Reshaping a nanobody against the STAP-2 SH2 domain

The site posed a problem of mixed chemistry. On the SH2 domain of mouse signal-transducing adaptor protein 2, leucines lay among acidic and polar side chains, spread over helix and loop. A binder had to cover the greasy parts without burying charges or hydrogen-bonding groups unpartnered.

Target sequence: WCFLQVSRLEAQLLLERYPECGNLLLRPGGDGKDSVSVTTRQILNGSPVVKHYKVKRAGSKYVIDVEDPFSCPSLEAVVNYFVTHTKRALVPFLLDE

Starting binder, a 123-residue nanobody: QVQLVESGGGLAQAGGSLRLSCAASGRTRSILQNAWFRQPPGKEREFVAAGGVLIDTTYYADSVKGRFTISRDNAKNTVYLQMNSLKPEDTAVYYCAASRSSLSIPEESFAYWGQGTQVTVSS

Folding the sequences together gives this model.
Amino acid sequence: WCFLQVSRLEAQLLLERYPECGNLLLRPGGDGKDSVSVTTRQILNGSPVVKHYKVKRAGSKYVIDVEDPFSCPSLEAVVNYFVTHTKRALVPFLLDE
Amino acid sequence: QVQLVESGGGLAQAGGSLRLSCAASGRTRSILQNAWFRQPPGKEREFVAAGGVLIDTTYYADSVKGRFTISRDNAKNTVYLQMNSLKPEDTAVYYCAASRSSLSIPEESFAYWGQGTQVTVSS
């Protein structure tokens, strides 16, 4: 499962070091709360592009903090949002496989 | 899925040095943090040192700061504890530990443990 207990910089280093394992992972947010962040990495025009997205808790829901916010019932649904909205260009990062 | 084996323990005199090794095998890519703990005779196990795998961030107990150094050889999947200026108070069983989390130091956050190696420092 692609939720790793790593910092923002470590998430970027993992995706860079093990590109064969996937390019989408979840991690704790940096604010010390139950917030979640999404880190992605893609090669676009020969250059790596790393992006970080905040996921806010709203009661029992998770809200993806993008221009058009999207509410998810679970972290699995957050992962599915990024997979489907990138037409599967993003693949969950699985280090133990 | 991860096995840790310590070595390098033994007898030293005060002021001397020892280098402990911790060889990791199995699914070692899942290890994001390594640590050393020790259990002095008749006392609870206590933290000694920790180091991150992806970023060279190290932490030391105040009692060993400046004397002990944690390091890693990624090619050998081996973590070291260089112990200099040894004191009789350093006598303990030393344990190597590993975690899938880079964000925590508490003993309970470490999923993998070695069997321990005895270090004895005489006056």
């Amino acid at each position: 499962w692609c939720f790793l207990q790593v910092s923002r910089l470590e998430a970027q280093l993992l995706l860079e070091r093990y590109p064969e394992c996937g390019n989408l992972l979840l991690r704790p947010g940096g604010d010390g709360k139950d917030s979640v962040s999404v880190t992605t990495r893609q090669i676009l025009n020969g250059s790596p592009v790393v992006k970080h997205y905040k996921v806010k808790r709203a009661g029992s829901k998770y809200v993806i903090d993008v221009e058009d916010p999207f509410s998810c019932p679970s972290l699995e649904a957050v992962v599915n949002y990024f997979v489907t909205h990138t037409k599967r260009a993003l693949v969950p990062f699985l280090l133990d496989e | 899925q991860v096995q840790l084996v310590e070595s390098g323990g033994g007898l030293a005199q005060a002021g001397g040095s020892l280098r402990l090794s911790c060889a990791a095998s199995g699914r070692t890519r899942s290890i994001l943090q390594n640590a050393w703990f020790r259990q002095p005779p008749g006392k609870e196990r206590e933290f000694v040192a920790a180091g991150g795998v992806l970023i060279d961030t190290t932490y030391y107990a105040d009692s060993v700061k400046g004397r002990f150094t944690i390091s890693r050889d990624n090619a050998k999947n081996t973590v070291y504890l260089q112990m200099n200026s040894l004191k009789p108070e350093d006598t303990a069983v030393y344990y190597c530990a590993a975690s899938r989390s880079s964000l925590s130091i508490p003993e309970e956050s470490f999923a993998y443990w070695g069997q321990g190696t005895q270090v004895t420092v005489s006056s």

All structures and binding outcomes here were computed, and none was measured. Numbering runs sequentially along each chain, not by an antibody scheme.

At the start, the binder's CDR1 loop placed Arg27 against target Asp96, and Arg29 against target Tyr18 and in a salt bridge with Glu20. In CDR2, Leu54 and Ile55 covered target Leu9, Glu10 and Leu14. In CDR3, Ser101, Ser102 and Leu103 gathered around target Gln5. Each variant was built on and compared with the best design so far, the incumbent.

1. Adding p.Ser30Gly and p.Ser102Asn was predicted to make binding far weaker. Binder Ser30 had only grazed target Leu95, but Ser102 had hydrogen-bonded to the target's Gln5 backbone and to Glu10. The variant could not be placed reliably. Asparagine may have crowded those bonds, though the swaps were not separated.

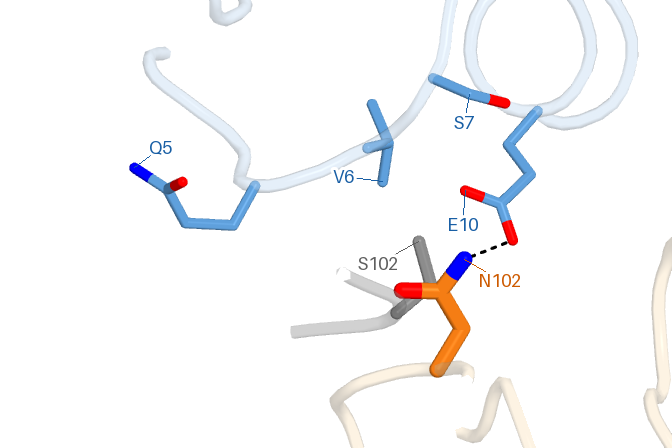
Binder p.Ser102Asn near target Gln5, Val6, Ser7 and Glu10, with the old side chain gray, the new one orange and target residues blue. These views use one predicted model apiece and draw its polar contacts as dashes; the description keeps to bonds found in a majority of the models.

2. The p.Ala111Gln variant was computed to bind more avidly and became the incumbent. Neither residue at this CDR3 position kept steady contact with the target, so the contacts did not explain the gain.

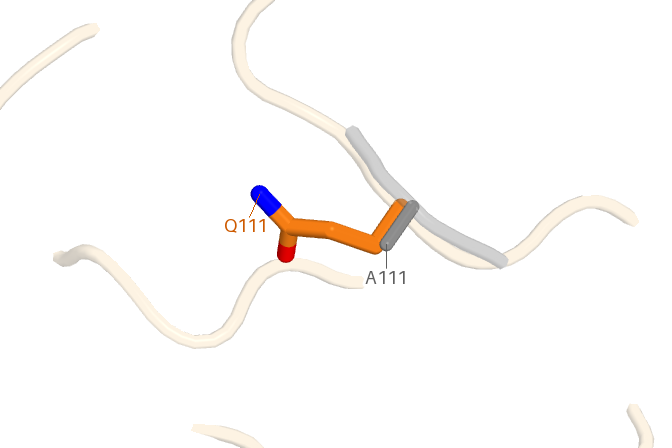
Binder p.Ala111Gln, with no target residue close enough to draw.

3. The p.Ile55Val variant looked, in the model, about as tight a binder as the incumbent. Valine rested on target Leu9 and Glu10 as isoleucine had, suggesting that the extra carbon contributed little. Ile55 stayed.

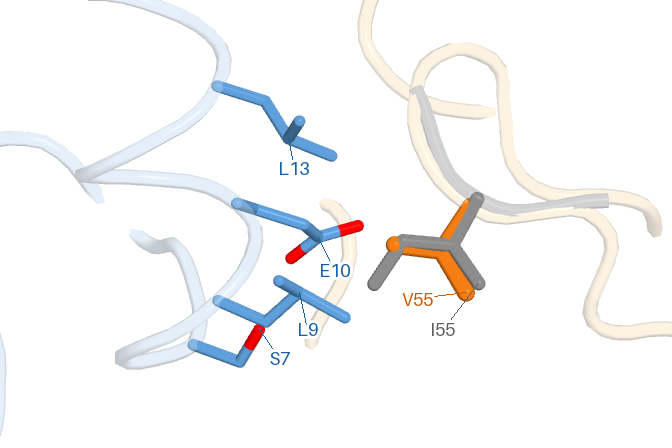
Binder p.Ile55Val near target Ser7, Leu9, Glu10 and Leu13.

4. The p.Ser101Asn variant gained predicted affinity and was carried forward. Both side chains lay against target Gln5. The larger amide may have fitted that polar neighbor better, but no new contact appeared to confirm this.

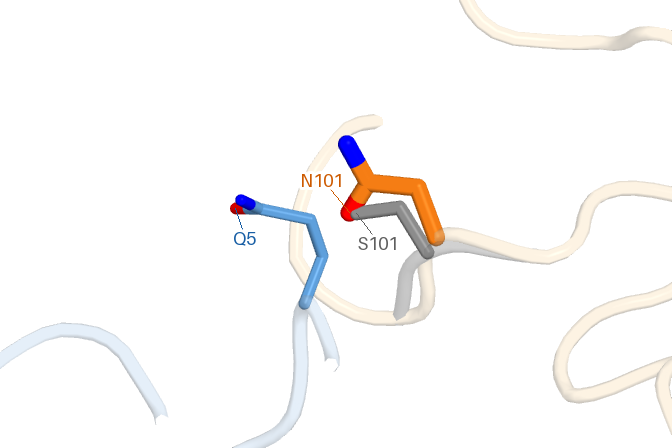
Binder p.Ser101Asn beside target Gln5.

5. For p.Asn34Met, predicted binding moved in neither direction. This CDR1 position made no lasting target contact with either residue. Nearby binder Leu32 settled against target Val6 without evident benefit, and the swap was dropped.

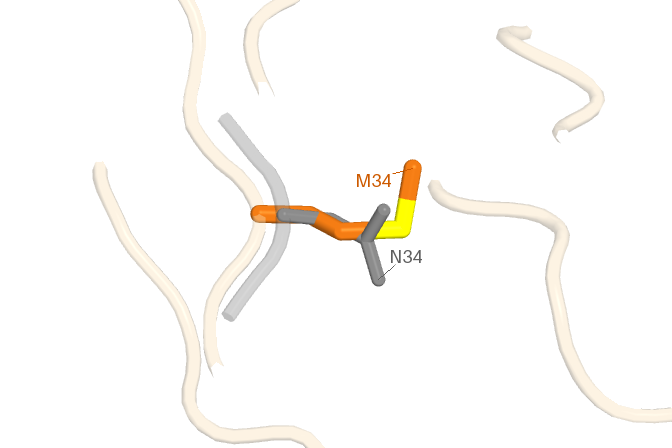
Binder p.Asn34Met, with no target residue within drawing range.

6. What p.Ser30Ile and p.Gly52Lys did to modelled binding was improve it, and both entered the incumbent. Ile30 lay against target Asp96, which serine had only brushed, and Lys52 reached lightly toward Glu10, where glycine had offered nothing. Binder Arg27 gained a salt bridge with Asp96, and Arg29 met Leu95. Better CDR1 seating or favorable charge near Glu10 could have been responsible.

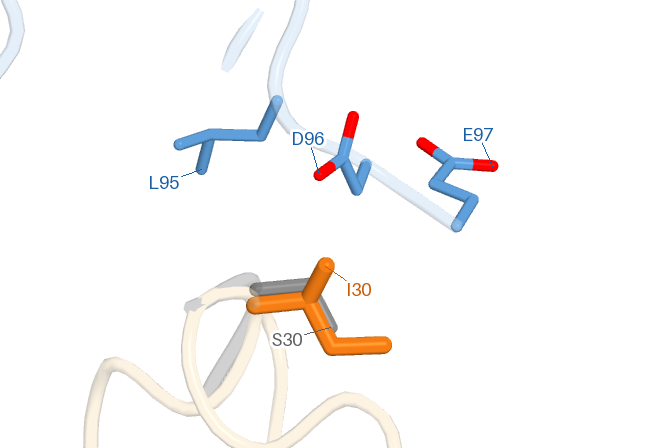
Binder p.Ser30Ile near target Leu95, Asp96 and Glu97.

7. Introducing p.Asn101Thr and p.Leu103Lys was expected to weaken binding greatly. Thr101 still met target Gln5, but Lys103 only grazed it, abandoning leucine's contacts with Val6, Ser7 and Pro28. Binder Ser102 lost a hydrogen bond to the Gln5 backbone, and Arg27 its salt bridge. A charge probably suited this partly nonpolar patch poorly, though threonine's share was unknown.

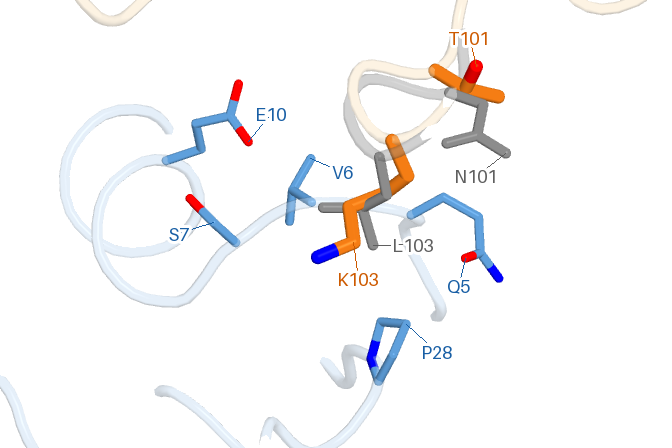
Binder p.Leu103Lys and p.Asn101Thr near target Gln5, Val6, Ser7, Glu10 and Pro28.

8. The p.Leu103Gly variant was likely, by the prediction, to bind less avidly than the incumbent. Glycine gave up the same contacts with target Val6, Ser7 and Pro28, and binder Ser102 again lost a bond to the Gln5 backbone. This single swap suggested that leucine both covered the patch and steadied its neighbor.

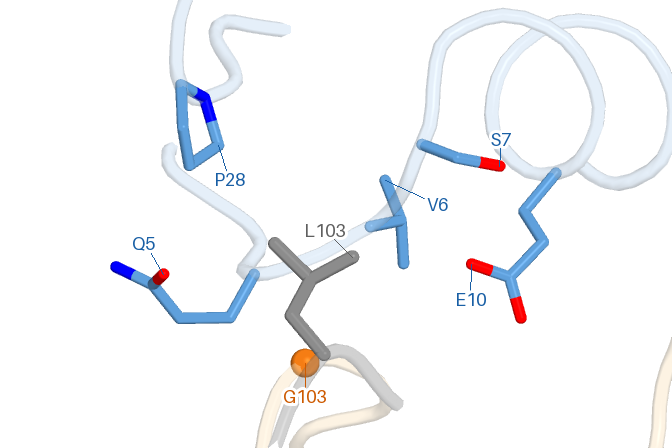
Binder p.Leu103Gly near target Gln5, Val6, Ser7 and Pro28.

9. Taken together, p.Arg29Tyr, p.Ile30Leu, p.Leu54Trp and p.Ser102Asp gave far weaker predicted binding. No dependable arrangement of the complex emerged. Tyrosine could not replace Arg29's salt bridge to target Glu20, and Asp102 would have brought negative charge toward Glu10, but no single swap could be blamed.

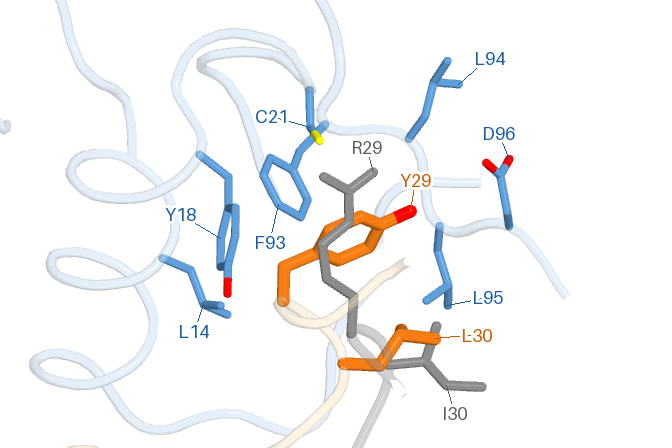
Binder p.Arg29Tyr and p.Ile30Leu near target Leu14, Tyr18, Leu95 and Asp96.

10. The variant with p.Leu54Ser, p.Ile55Phe, p.Asn101Asp and p.Ser102Met lost a great deal of computed affinity. Its position on the target was uncertain. The swaps had altered the CDR2 cover over target Leu9 and Leu14 while removing the binder's hydroxyl beside Gln5 and Glu10, and either could have mattered.

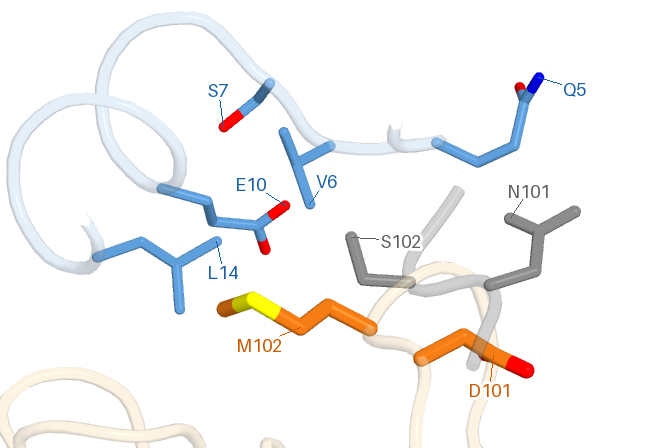
Binder p.Ser102Met and p.Asn101Asp near target Gln5, Val6, Ser7 and Glu10.

11. With p.Ile55Val and p.Ser102Ile, the direction of predicted binding was steeply downward. Again no trustworthy complex emerged. Since Val55 had been tolerated earlier, suspicion fell on Ile102, whose side chain could not hydrogen-bond to target Gln5 or Glu10.

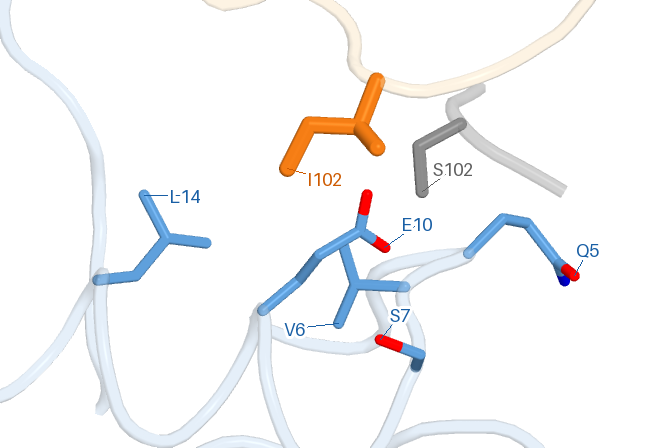
Binder p.Ser102Ile near target Gln5, Val6, Ser7 and Glu10.

12. The effect of p.Ser102Lys on modelled binding was to reduce it sharply. Lysine merely brushed target Gln5 and kept none of serine's hydrogen bonds, even with acidic Glu10 nearby. CDR1 gained some nonpolar contacts but lost its salt bridges to target Glu20 and Asp96. A long side chain here apparently unsettled the wider interface.

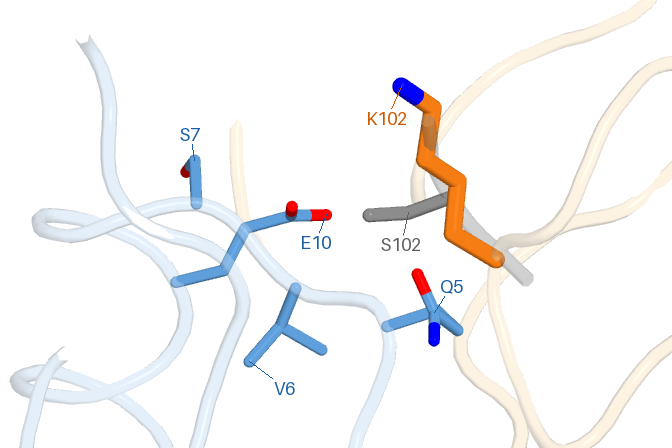
Binder p.Ser102Lys near target Gln5, Val6, Ser7 and Glu10.

13. Adding p.Leu54Trp and p.Arg100Lys was predicted to make binding weaker. Tryptophan kept target Leu14 but left Glu10 for Arg17 and Tyr18, perhaps being too bulky for leucine's place on the helix. Lys100, like arginine, only skimmed Gln5, and it also brushed Asp96.

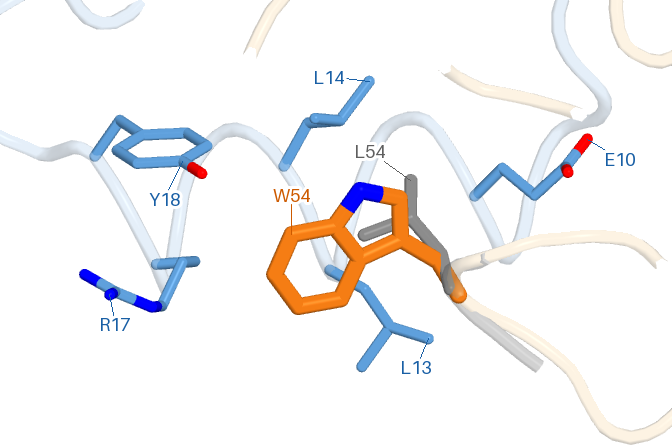
Binder p.Leu54Trp near target Glu10, Leu13, Leu14, Arg17 and Tyr18.

14. The p.Arg100Lys variant was computed to bind about as well as the incumbent and was not kept. Either basic side chain made only glancing contact with target Gln5. This pointed to tryptophan as the likelier cause of the previous loss.

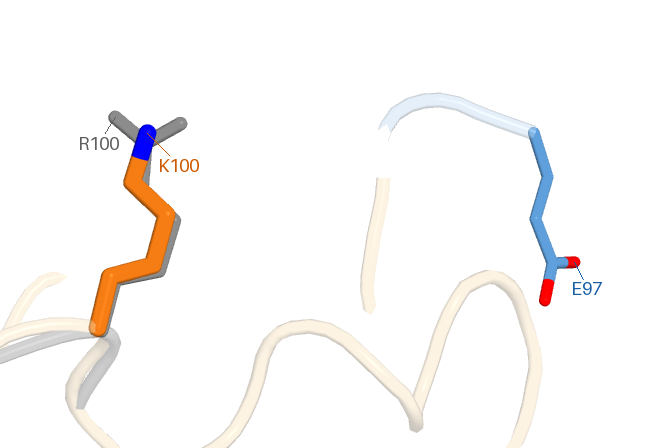
Binder p.Arg100Lys near target Glu97.

15. Combined, p.Leu32Tyr and p.Ser102Asn yielded a far poorer predicted binder. Binder Leu32 had lightly touched target Val6 and Leu14, but the new contacts could not be modelled reliably. Asn102 had now appeared twice with this result, which cast suspicion on it without clearing tyrosine.

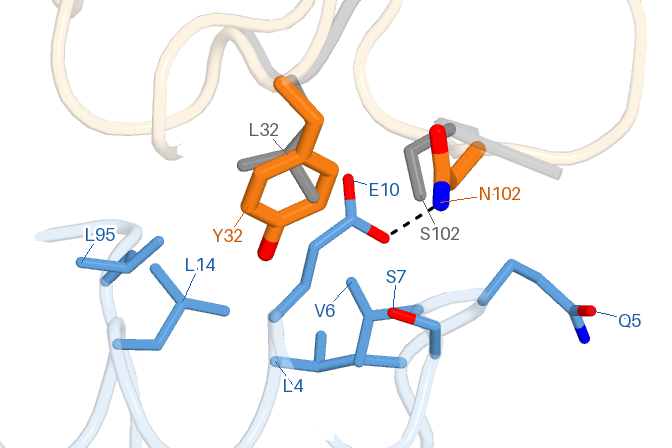
Binder p.Ser102Asn and p.Leu32Tyr near target Gln5, Val6, Glu10, Leu14 and Leu95.

16. The variant with p.Lys52Arg and p.Ile55Arg lost predicted affinity. Arg52 turned a faint contact with target Glu10 into a salt bridge, and Arg55 still lay on Leu9 and Glu10, while binder Arg27 lost its bridge to Asp96. A charge over Leu9, or crowding between the arginines, may have outweighed the new pairing.

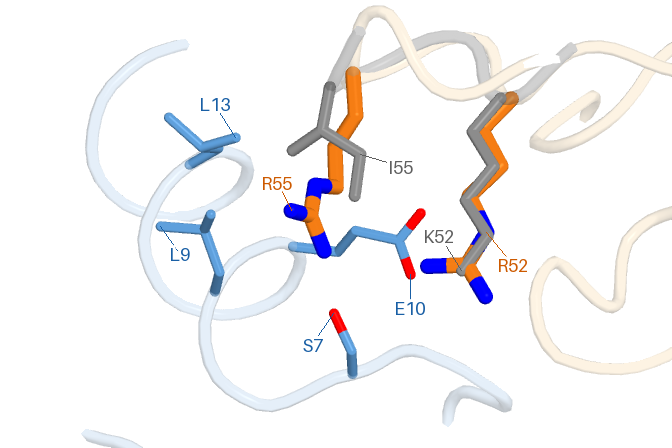
Binder p.Ile55Arg and p.Lys52Arg near target Ser7, Leu9, Glu10 and Leu13.

17. For p.Leu54Gln, computed binding showed no clear shift, so leucine stayed. Glutamine kept target Leu14 and exchanged the Glu10 contact for hydrogen bonds with Arg17. Binder Ile30 and Leu32 gained nonpolar contacts, while Arg27 lost its salt bridge. Gains and losses seemed to cancel.

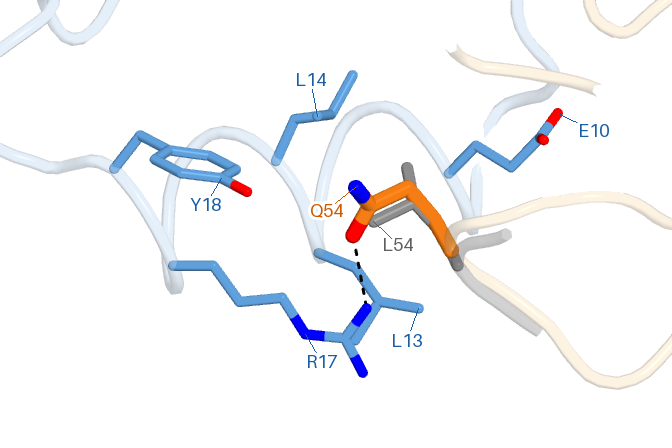
Binder p.Leu54Gln near target Glu10, Leu14, Arg17 and Tyr18.

18. What p.Ile30Asn did to predicted binding was essentially nothing, and isoleucine remained. Asparagine left target Asp96 and just reached Leu95, while binder Arg27 lost its salt bridge and Arg29 its Leu95 contact. Those interactions therefore looked dispensable.

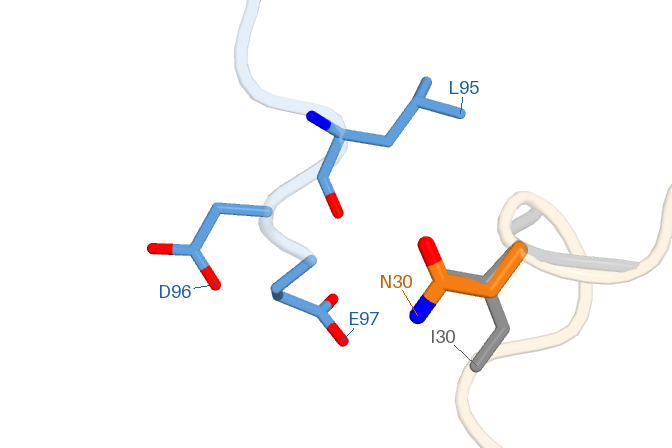
Binder p.Ile30Asn near target Leu95, Asp96 and Glu97.

19. Adding p.Arg27Tyr, p.Lys52Arg, p.Arg100Thr and p.Ser102Thr was expected to make binding tighter, and this variant became the incumbent. Tyr27 gave up the salt bridge but lay along target Asp96 and Glu97. Arg52 paired with Glu10, this time with Ile55 intact, and Thr100 still only grazed Gln5. Thr102 preserved serine's hydrogen bonds and also pressed against Glu10, plausibly through its extra methyl group. Binder Ile30 and Leu32 settled on target Leu95 and Leu14, respectively. No swap could be credited individually.

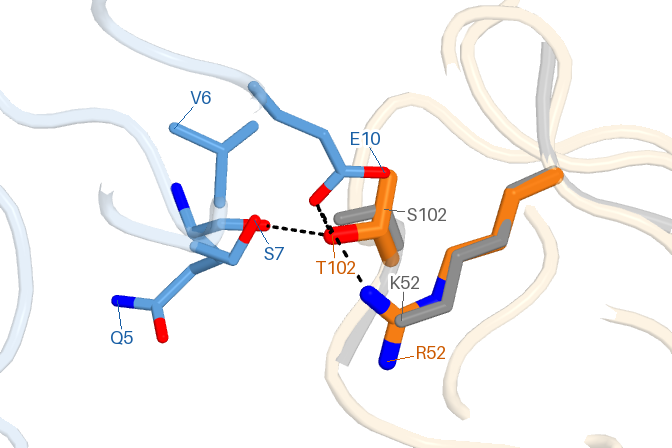
Binder p.Ser102Thr and p.Lys52Arg near target Gln5, Val6, Ser7 and Glu10.

That last variant was the best overall, with a confidently modelled interface and far stronger predicted binding than the start. Relative to the starting nanobody, it carried p.Arg27Tyr, p.Ser30Ile, p.Gly52Arg, p.Arg100Thr, p.Ser101Asn, p.Ser102Thr and p.Ala111Gln.

Final sequence: QVQLVESGGGLAQAGGSLRLSCAASGYTRIILQNAWFRQPPGKEREFVAAGRVLIDTTYYADSVKGRFTISRDNAKNTVYLQMNSLKPEDTAVYYCAASTNTLSIPEESFQYWGQGTQVTVSS

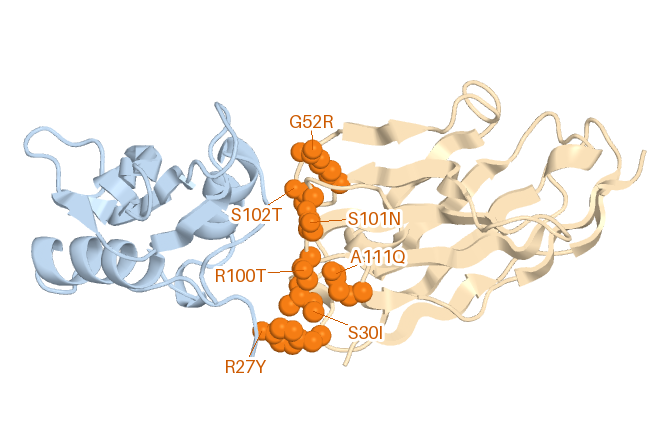
The final complex, with the target pale blue, the binder pale orange and side chains that differ from the start as orange spheres.

Above all, the predictions favored a small hydroxyl side chain, serine or threonine, at binder position 102, bonding to the target's Gln5 backbone and Glu10. Beside it they favored leucine at 103, covering target Val6 and Pro28, and asparagine at 101. Gln111 also helped, for reasons the contacts did not reveal.

On the target's helix, they favored isoleucine or valine at binder position 55, over Leu9, and a medium-sized leucine or glutamine at 54, over Leu14. A basic residue at 52, facing Glu10, featured in improved designs but was never tested alone. In CDR1, the best design kept Arg29 paired with target Glu20 and laid Tyr27 along Asp96 and Glu97, while position 30 was forgiving.

The predictions argued against giving position 102 a long, charged or purely nonpolar side chain, and against stripping away Leu103. Less directly, they discouraged lysine at 103, tryptophan at 54 and paired arginines at 52 and 55.